# Edits to a minibinder against an Amycolatopsis decaplanina cyclase/dehydrase

The binder covered a surface of the Amycolatopsis decaplanina cyclase/dehydrase made up of a helix bearing charged side chains, an acidic loop, and a neighboring patch rich in aromatic residues. The 91-residue minibinder met this surface with its first and third helices and a hydrophobic C-terminal tail.

Target sequence: MPANIDNTIHIDAPIDFVWRMTNEVESWPSLFSEYESVNVLHREGSTIRFRLSTKPDADGTTWTWVSDRTADEQNRTVHAHRVETGPFRFMNIRWFYTESGTGTKMRWAQEFSMRPDAKVDDETMAEHLQRRTVAQMAHVKKKVEEEFRRSPRARA

Starting binder sequence: QKKKKKEAEELIEQLNKLFKNARKSNYKPTEADKDLLTRVLNKIKSDDGDSEDLKFMFKILLSDYPPFYDALVKHNGDGDGSSFLFFFVVV

All structures and effects on binding were computed, and none was measured in a laboratory. Each design was made from, and compared with, the template, meaning the best binder so far.

1. The edit p.Lys55Tyr replaced a helix 3 lysine that formed a salt bridge with target Asp59. Predicted affinity fell. No reliable bound structure emerged, but losing a positive charge beside the acidic loop was a plausible cause.

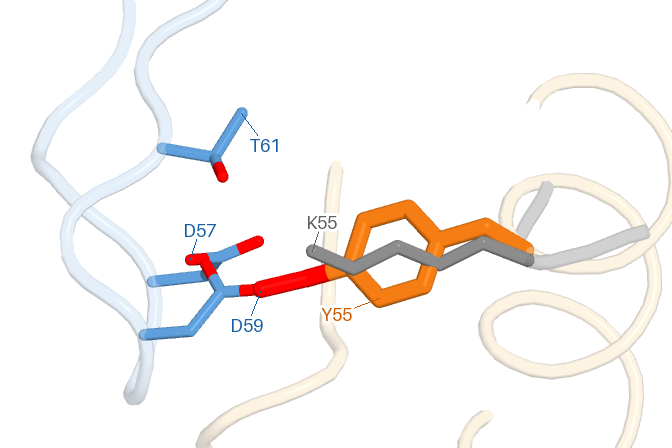
The edit p.Lys55Tyr near target Asp57, Asp59 and Thr61, with the old side chain gray, the new one orange and target residues blue. In every panel, a dashed line is a polar contact in that particular model; a bond that most other predictions lack is treated as absent in the text.

2. In helix 1, p.Asn16Val replaced a hydrogen-bond partner of the target Lys119 backbone, and p.Arg23Val an arginine bonded to target Glu123 and Thr124. In helix 3, p.Asp53Glu lengthened a residue resting against target Lys119. The calculation disfavored the combination. Its placement was uncertain, although valine's inability to form polar side-chain bonds may have mattered.

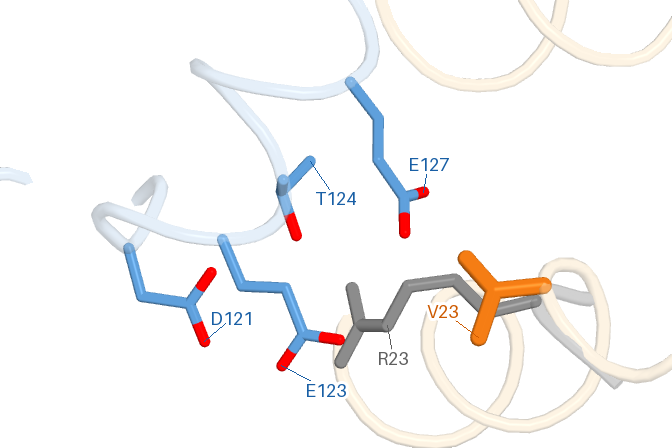
The edit p.Arg23Val, superimposed on the earlier pose, with target Glu123, Thr124 and Glu127.

3. This design combined p.Arg23Ala, p.Lys59Gly and p.Phe87His. Binder Arg23 had paired with target Glu123, helix 3 Lys59 with target Asp57 and Asp59, and tail Phe87 had lain against target Glu34 and Arg132. The modelled interaction got weaker. New contacts could not be assigned, but lost salt bridges or a helix-loosening glycine could have been responsible.

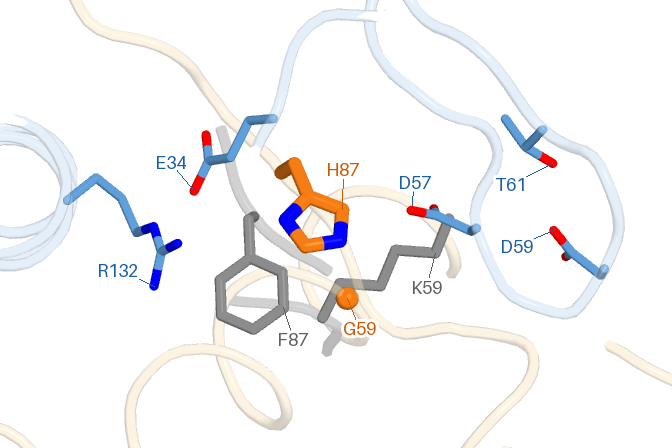
The edits p.Phe87His and p.Lys59Gly with target Glu34, Asp57, Asp59 and Arg132.

4. The edit p.Phe88Tyr added a hydroxyl to a tail ring that contacted target Trp63 and Trp65. Predicted binding was reduced. The geometry was unresolved, so a cost of burying the hydroxyl among aromatic rings remained a conjecture.

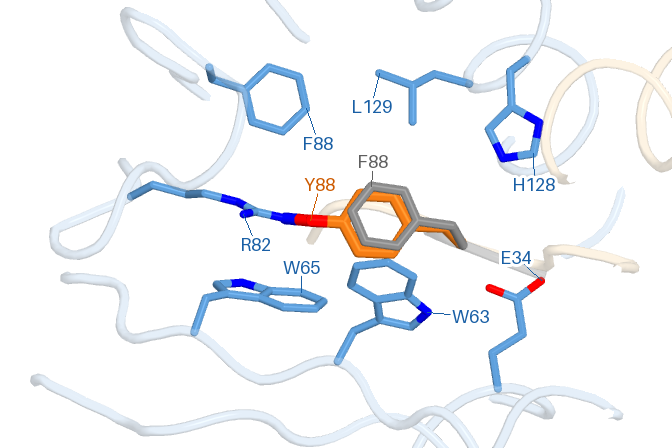
The edit p.Phe88Tyr with target residues including Trp63, Trp65 and His128.

5. The tail received p.Ser83Tyr, p.Phe86Asn and p.Val89Lys. On the target, the serine had touched Asp59, the phenylalanine His128, and the valine Glu34, Tyr35, Arg132 and Gln136. Predicted affinity fell, and no dependable arrangement was found. Lost nonpolar packing, or a lysine near target Arg132, may have contributed.

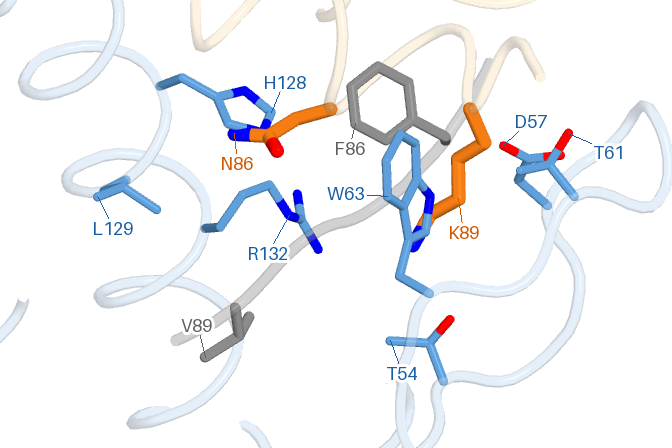
The edits p.Val89Lys and p.Phe86Asn, overlaid on the earlier pose, with target Trp63, His128 and Arg132.

6. In helix 3, p.Phe56Ile replaced a ring lying against target Trp63, Val120 and Met125. Predicted binding improved, and this design became the template. The isoleucine kept target Trp63 and reached Pro87. Binder Glu52 gained contact with target Trp63 and binder Asp53 paired with target Arg115, while binder Lys55 lost its salt bridge. The smaller, branched side chain probably let the helix settle differently.

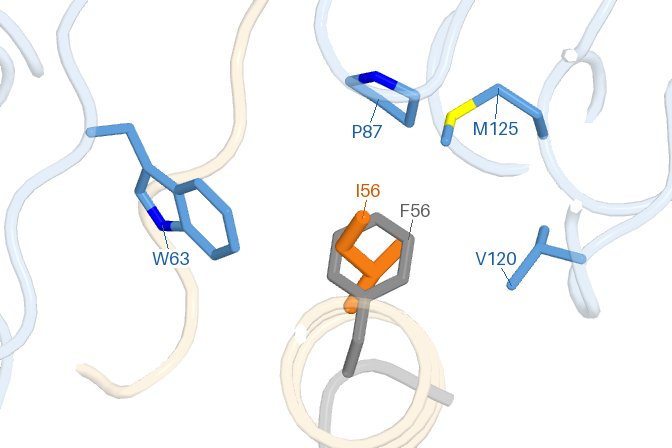
The edit p.Phe56Ile with target Trp63, Pro87, Val120 and Met125.

7. The edits p.Glu9Trp, p.Glu52Arg and p.Val91Leu changed, respectively, a helix 1 residue with no stable partner, a helix 3 neighbor of target Trp63, and the terminal valine, then against target Trp28 and Phe50. The calculation strongly disfavored them. Without a trustworthy structure, the charge reversal could not be separated from the added bulk elsewhere.

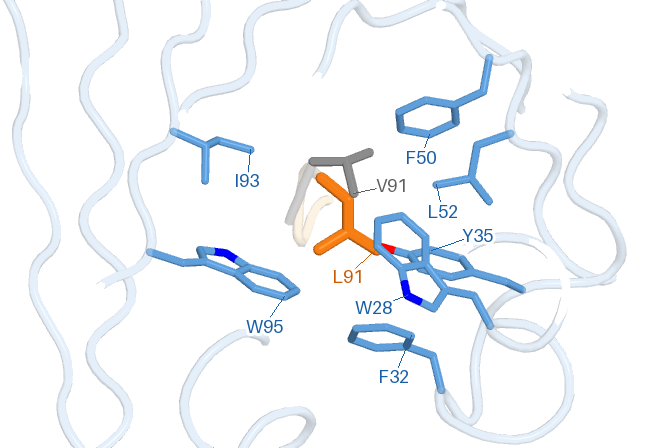
The edit p.Val91Leu with target Trp28, Phe32, Tyr35 and Phe50.

8. This design carried p.Arg23Asp, p.Lys45Tyr and p.Phe87Tyr. The arginine had bonded to target Thr124 and Glu127, the helix 2 lysine had touched target Asp59, and the phenylalanine target Trp63. Predicted affinity fell sharply. The complex was poorly defined, but removing positive charges near acidic target residues, and adding a negative one, was a likely liability.

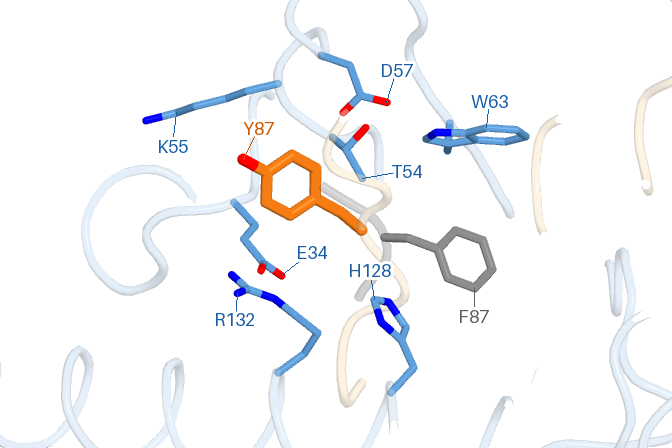
The edit p.Phe87Tyr with target Glu34, Trp63, His128 and Arg132.

9. The edit p.Asp53Gln neutralized the partner of target Arg115, while p.Ser63Leu in helix 3 and p.Ser83Asn in the tail replaced serines that grazed the target's helix and acidic loop, respectively. The modelled interaction weakened. The glutamine hydrogen-bonded to the target Lys119 backbone, the leucine met target His128, and the asparagine brushed target Ala58. These contacts may not have offset the lost salt bridge.

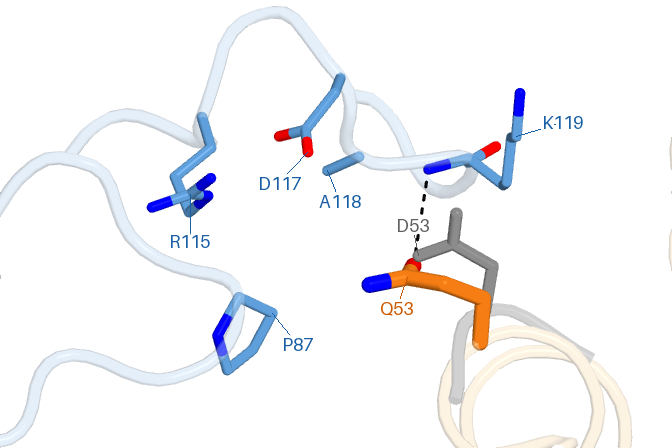
The edit p.Asp53Gln with target Arg115, Asp117 and Lys119.

10. The edits p.Lys45Asn and p.Val90Leu altered the lysine beside target Asp59 and a tail valine among target Phe32, Trp95 and Trp108. Predicted binding was reduced. The asparagine made no lasting contact, and the leucine touched target Phe32, Trp108 and Thr133. Either the shorter reach toward the acidic loop or leucine's different shape could explain this.

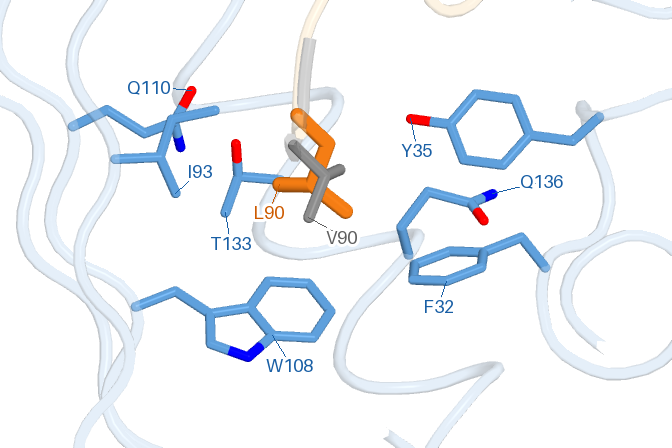
The edit p.Val90Leu with target Phe32, Trp108 and Thr133.

11. Here p.Glu9Arg and p.Glu52Arg accompanied p.Ile60Asn. Binder Glu9 had lacked a partner, binder Glu52 had touched target Trp63, and helix 3 Ile60 had nestled against target Val120, Met125 and His128. The modelled interaction got much weaker, with no credible placement. A polar amide probably suited that largely nonpolar patch poorly, although p.Glu52Arg, shared with design 7, was also suspect.

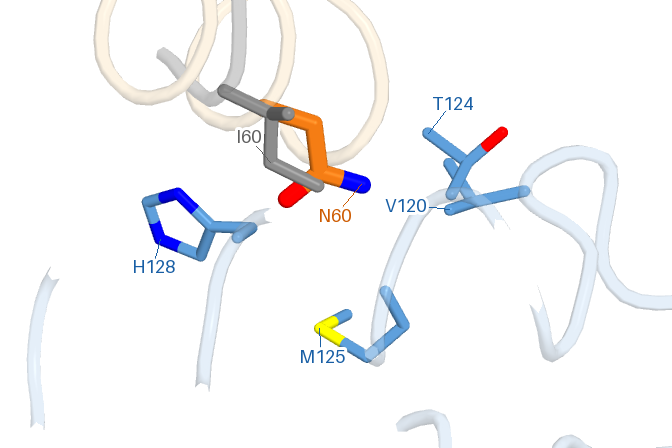
The edit p.Ile60Asn, superimposed on the earlier pose, with target Val120, Met125 and His128.

12. The edits p.Phe19Leu, p.Val89Phe and p.Val91His replaced a helix 1 ring on target Thr124, a valine skimming target Tyr35 and Trp65, and the valine against target Trp28 and Phe50. Predicted affinity rose, and all three entered the template. The histidine sat among target Trp28, Phe32, Leu52 and Trp95 and hydrogen-bonded to target Tyr35, whereas the other new residues made little or no contact. A ring able to both pack and hydrogen-bond may suit this pocket, though its effect was not isolated.

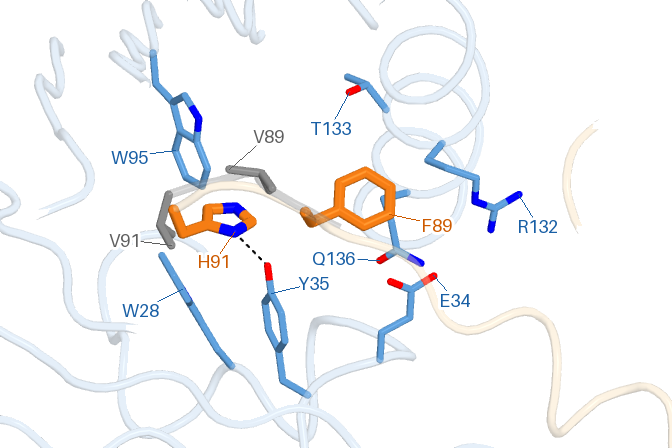
The edits p.Val91His and p.Val89Phe with target Trp28, Tyr35, Trp95 and Arg132.

13. This design introduced p.Glu52Lys, p.Phe86Arg and p.Phe87Trp. Binder Glu52 had contacted target Trp63, binder Phe86 had grazed target Glu34, and binder Phe87 had leaned on target Glu34 and Arg132. Predicted binding was greatly reduced. The contacts were indeterminate, but a positive charge at binder position 52 again accompanied a large loss, suggesting it was poorly tolerated.

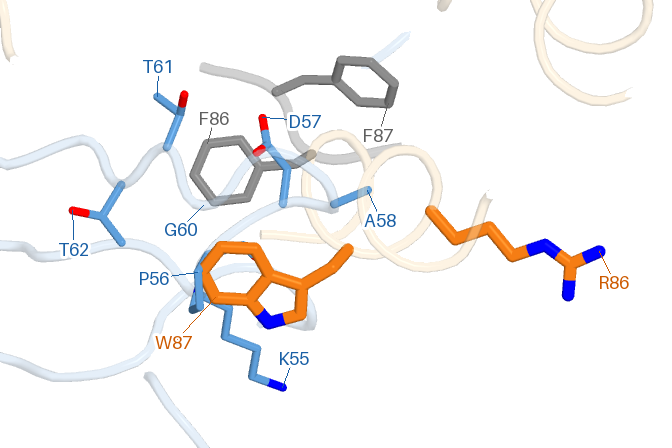
The edits p.Phe87Trp and p.Phe86Arg, overlaid on the earlier pose, with target Lys55, Asp57 and Thr61.

14. The edits p.Asn16Gln and p.Val90Ile each added one carbon, to residues that had brushed target Lys119 and rested on target Gln110, respectively. The calculation favored the pair, and both were carried forward. The glutamine hydrogen-bonded to the target Lys119 backbone, the isoleucine met target Trp108, and binder Met57 gained contact with target Lys119. Extra reach with unchanged chemistry probably helped.

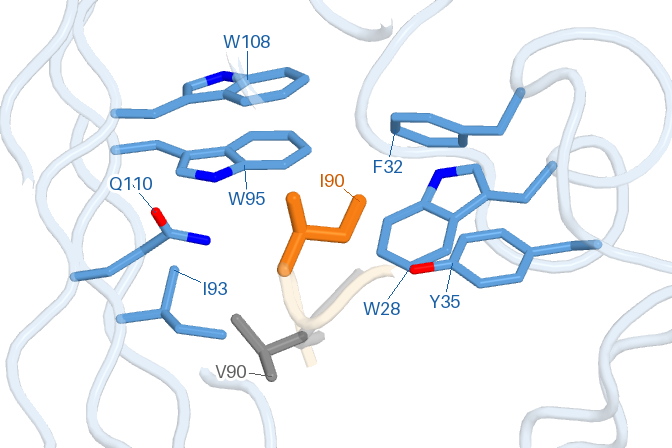
The edit p.Val90Ile with target Trp95, Trp108 and Gln110.

15. The edit p.Ser83Lys changed a tail serine that by then had no persistent target contact. Predicted binding was essentially unchanged, and the template was retained. The lysine only skimmed target Asp57 and Ala58, apparently too loosely to form a useful salt bridge.

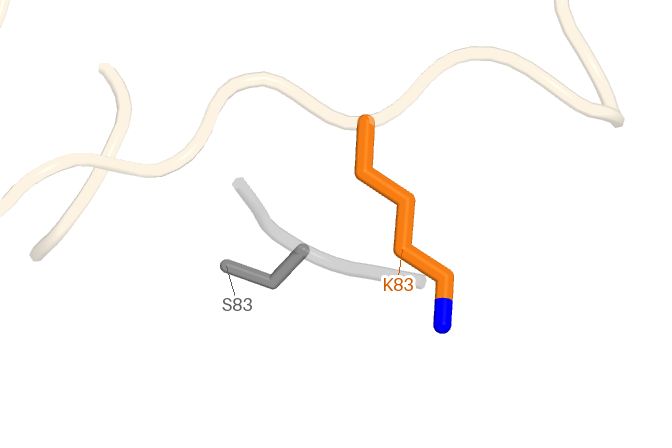
The edit p.Ser83Lys, with the old binder laid onto the new pose and no target residue near enough to draw.

16. The edit p.Tyr27Lys, at a loop position without stable contacts, joined p.Phe86Leu and p.Phe88Asp, which replaced rings touching target Asp57 and Arg132, respectively. The modelled interaction got stronger, and the design became the template. The lysine stayed unengaged, and the leucine lay against target Arg132. The aspartate formed a salt bridge with that arginine and a hydrogen bond with target Gln136, which plausibly outweighed repulsion from nearby target Glu34. Unlike the tyrosine in design 4, it offered a complementary charge, in a tail that had since shifted.

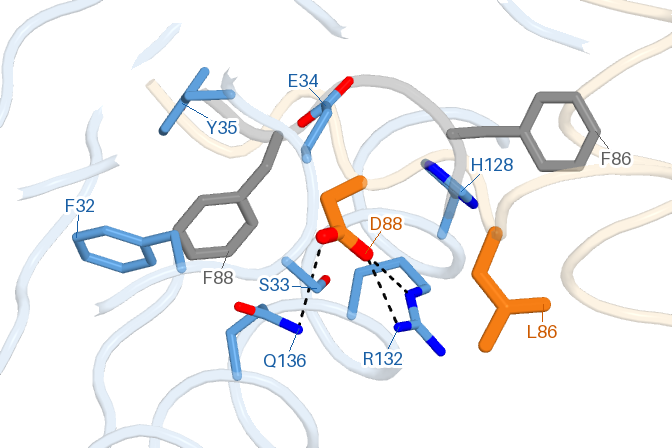
The edits p.Phe88Asp and p.Phe86Leu with target Glu34, His128, Arg132 and Gln136.

Design 16 was the best overall, with a confidently modelled interface and predicted binding greatly improved over the start. It carried p.Asn16Gln, p.Phe19Leu, p.Tyr27Lys, p.Phe56Ile, p.Phe86Leu, p.Phe88Asp, p.Val89Phe, p.Val90Ile and p.Val91His.

Final binder sequence: QKKKKKEAEELIEQLQKLLKNARKSNKKPTEADKDLLTRVLNKIKSDDGDSEDLKIMFKILLSDYPPFYDALVKHNGDGDGSSFLLFDFIH

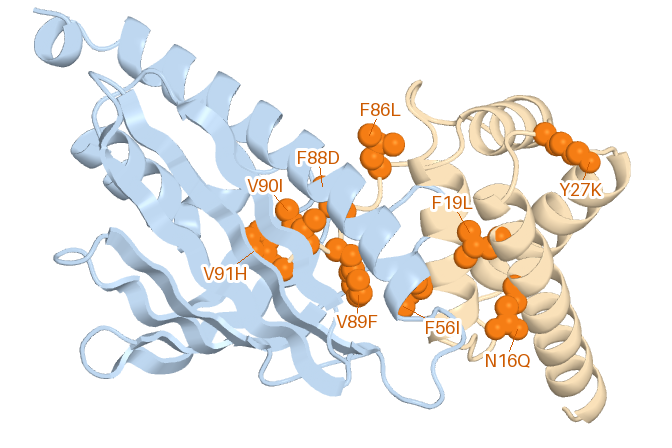
The final complex, with the target pale blue, the binder pale orange and side chains that differ from the start as orange spheres.

On the binder's helices, the predictions favored branched nonpolar residues flanked by complementary polar ones. Binder Ile56, the only gain traced to a single edit, covered target Trp63 and Pro87, and binder Ile60 covered target Val120 and His128. Around them, binder Arg23 paired with target Glu123 and Glu127, binder Lys59 with target Asp57 and Asp59, and binder Gln16 with the target Lys119 backbone.

In the tail, whose contacts shifted between designs, the favored pattern was an acid at 88 facing target Arg132, an aromatic ring at 89 against target Trp63 and Trp65, isoleucine at 90, and histidine at 91 beside target Tyr35. The predictions disfavored designs that removed positive charge from binder positions 23, 45, 55 or 59, added it at 52, made 60 polar, or replaced the phenylalanine at 87. Except at position 55, these cautions rested on combined edits.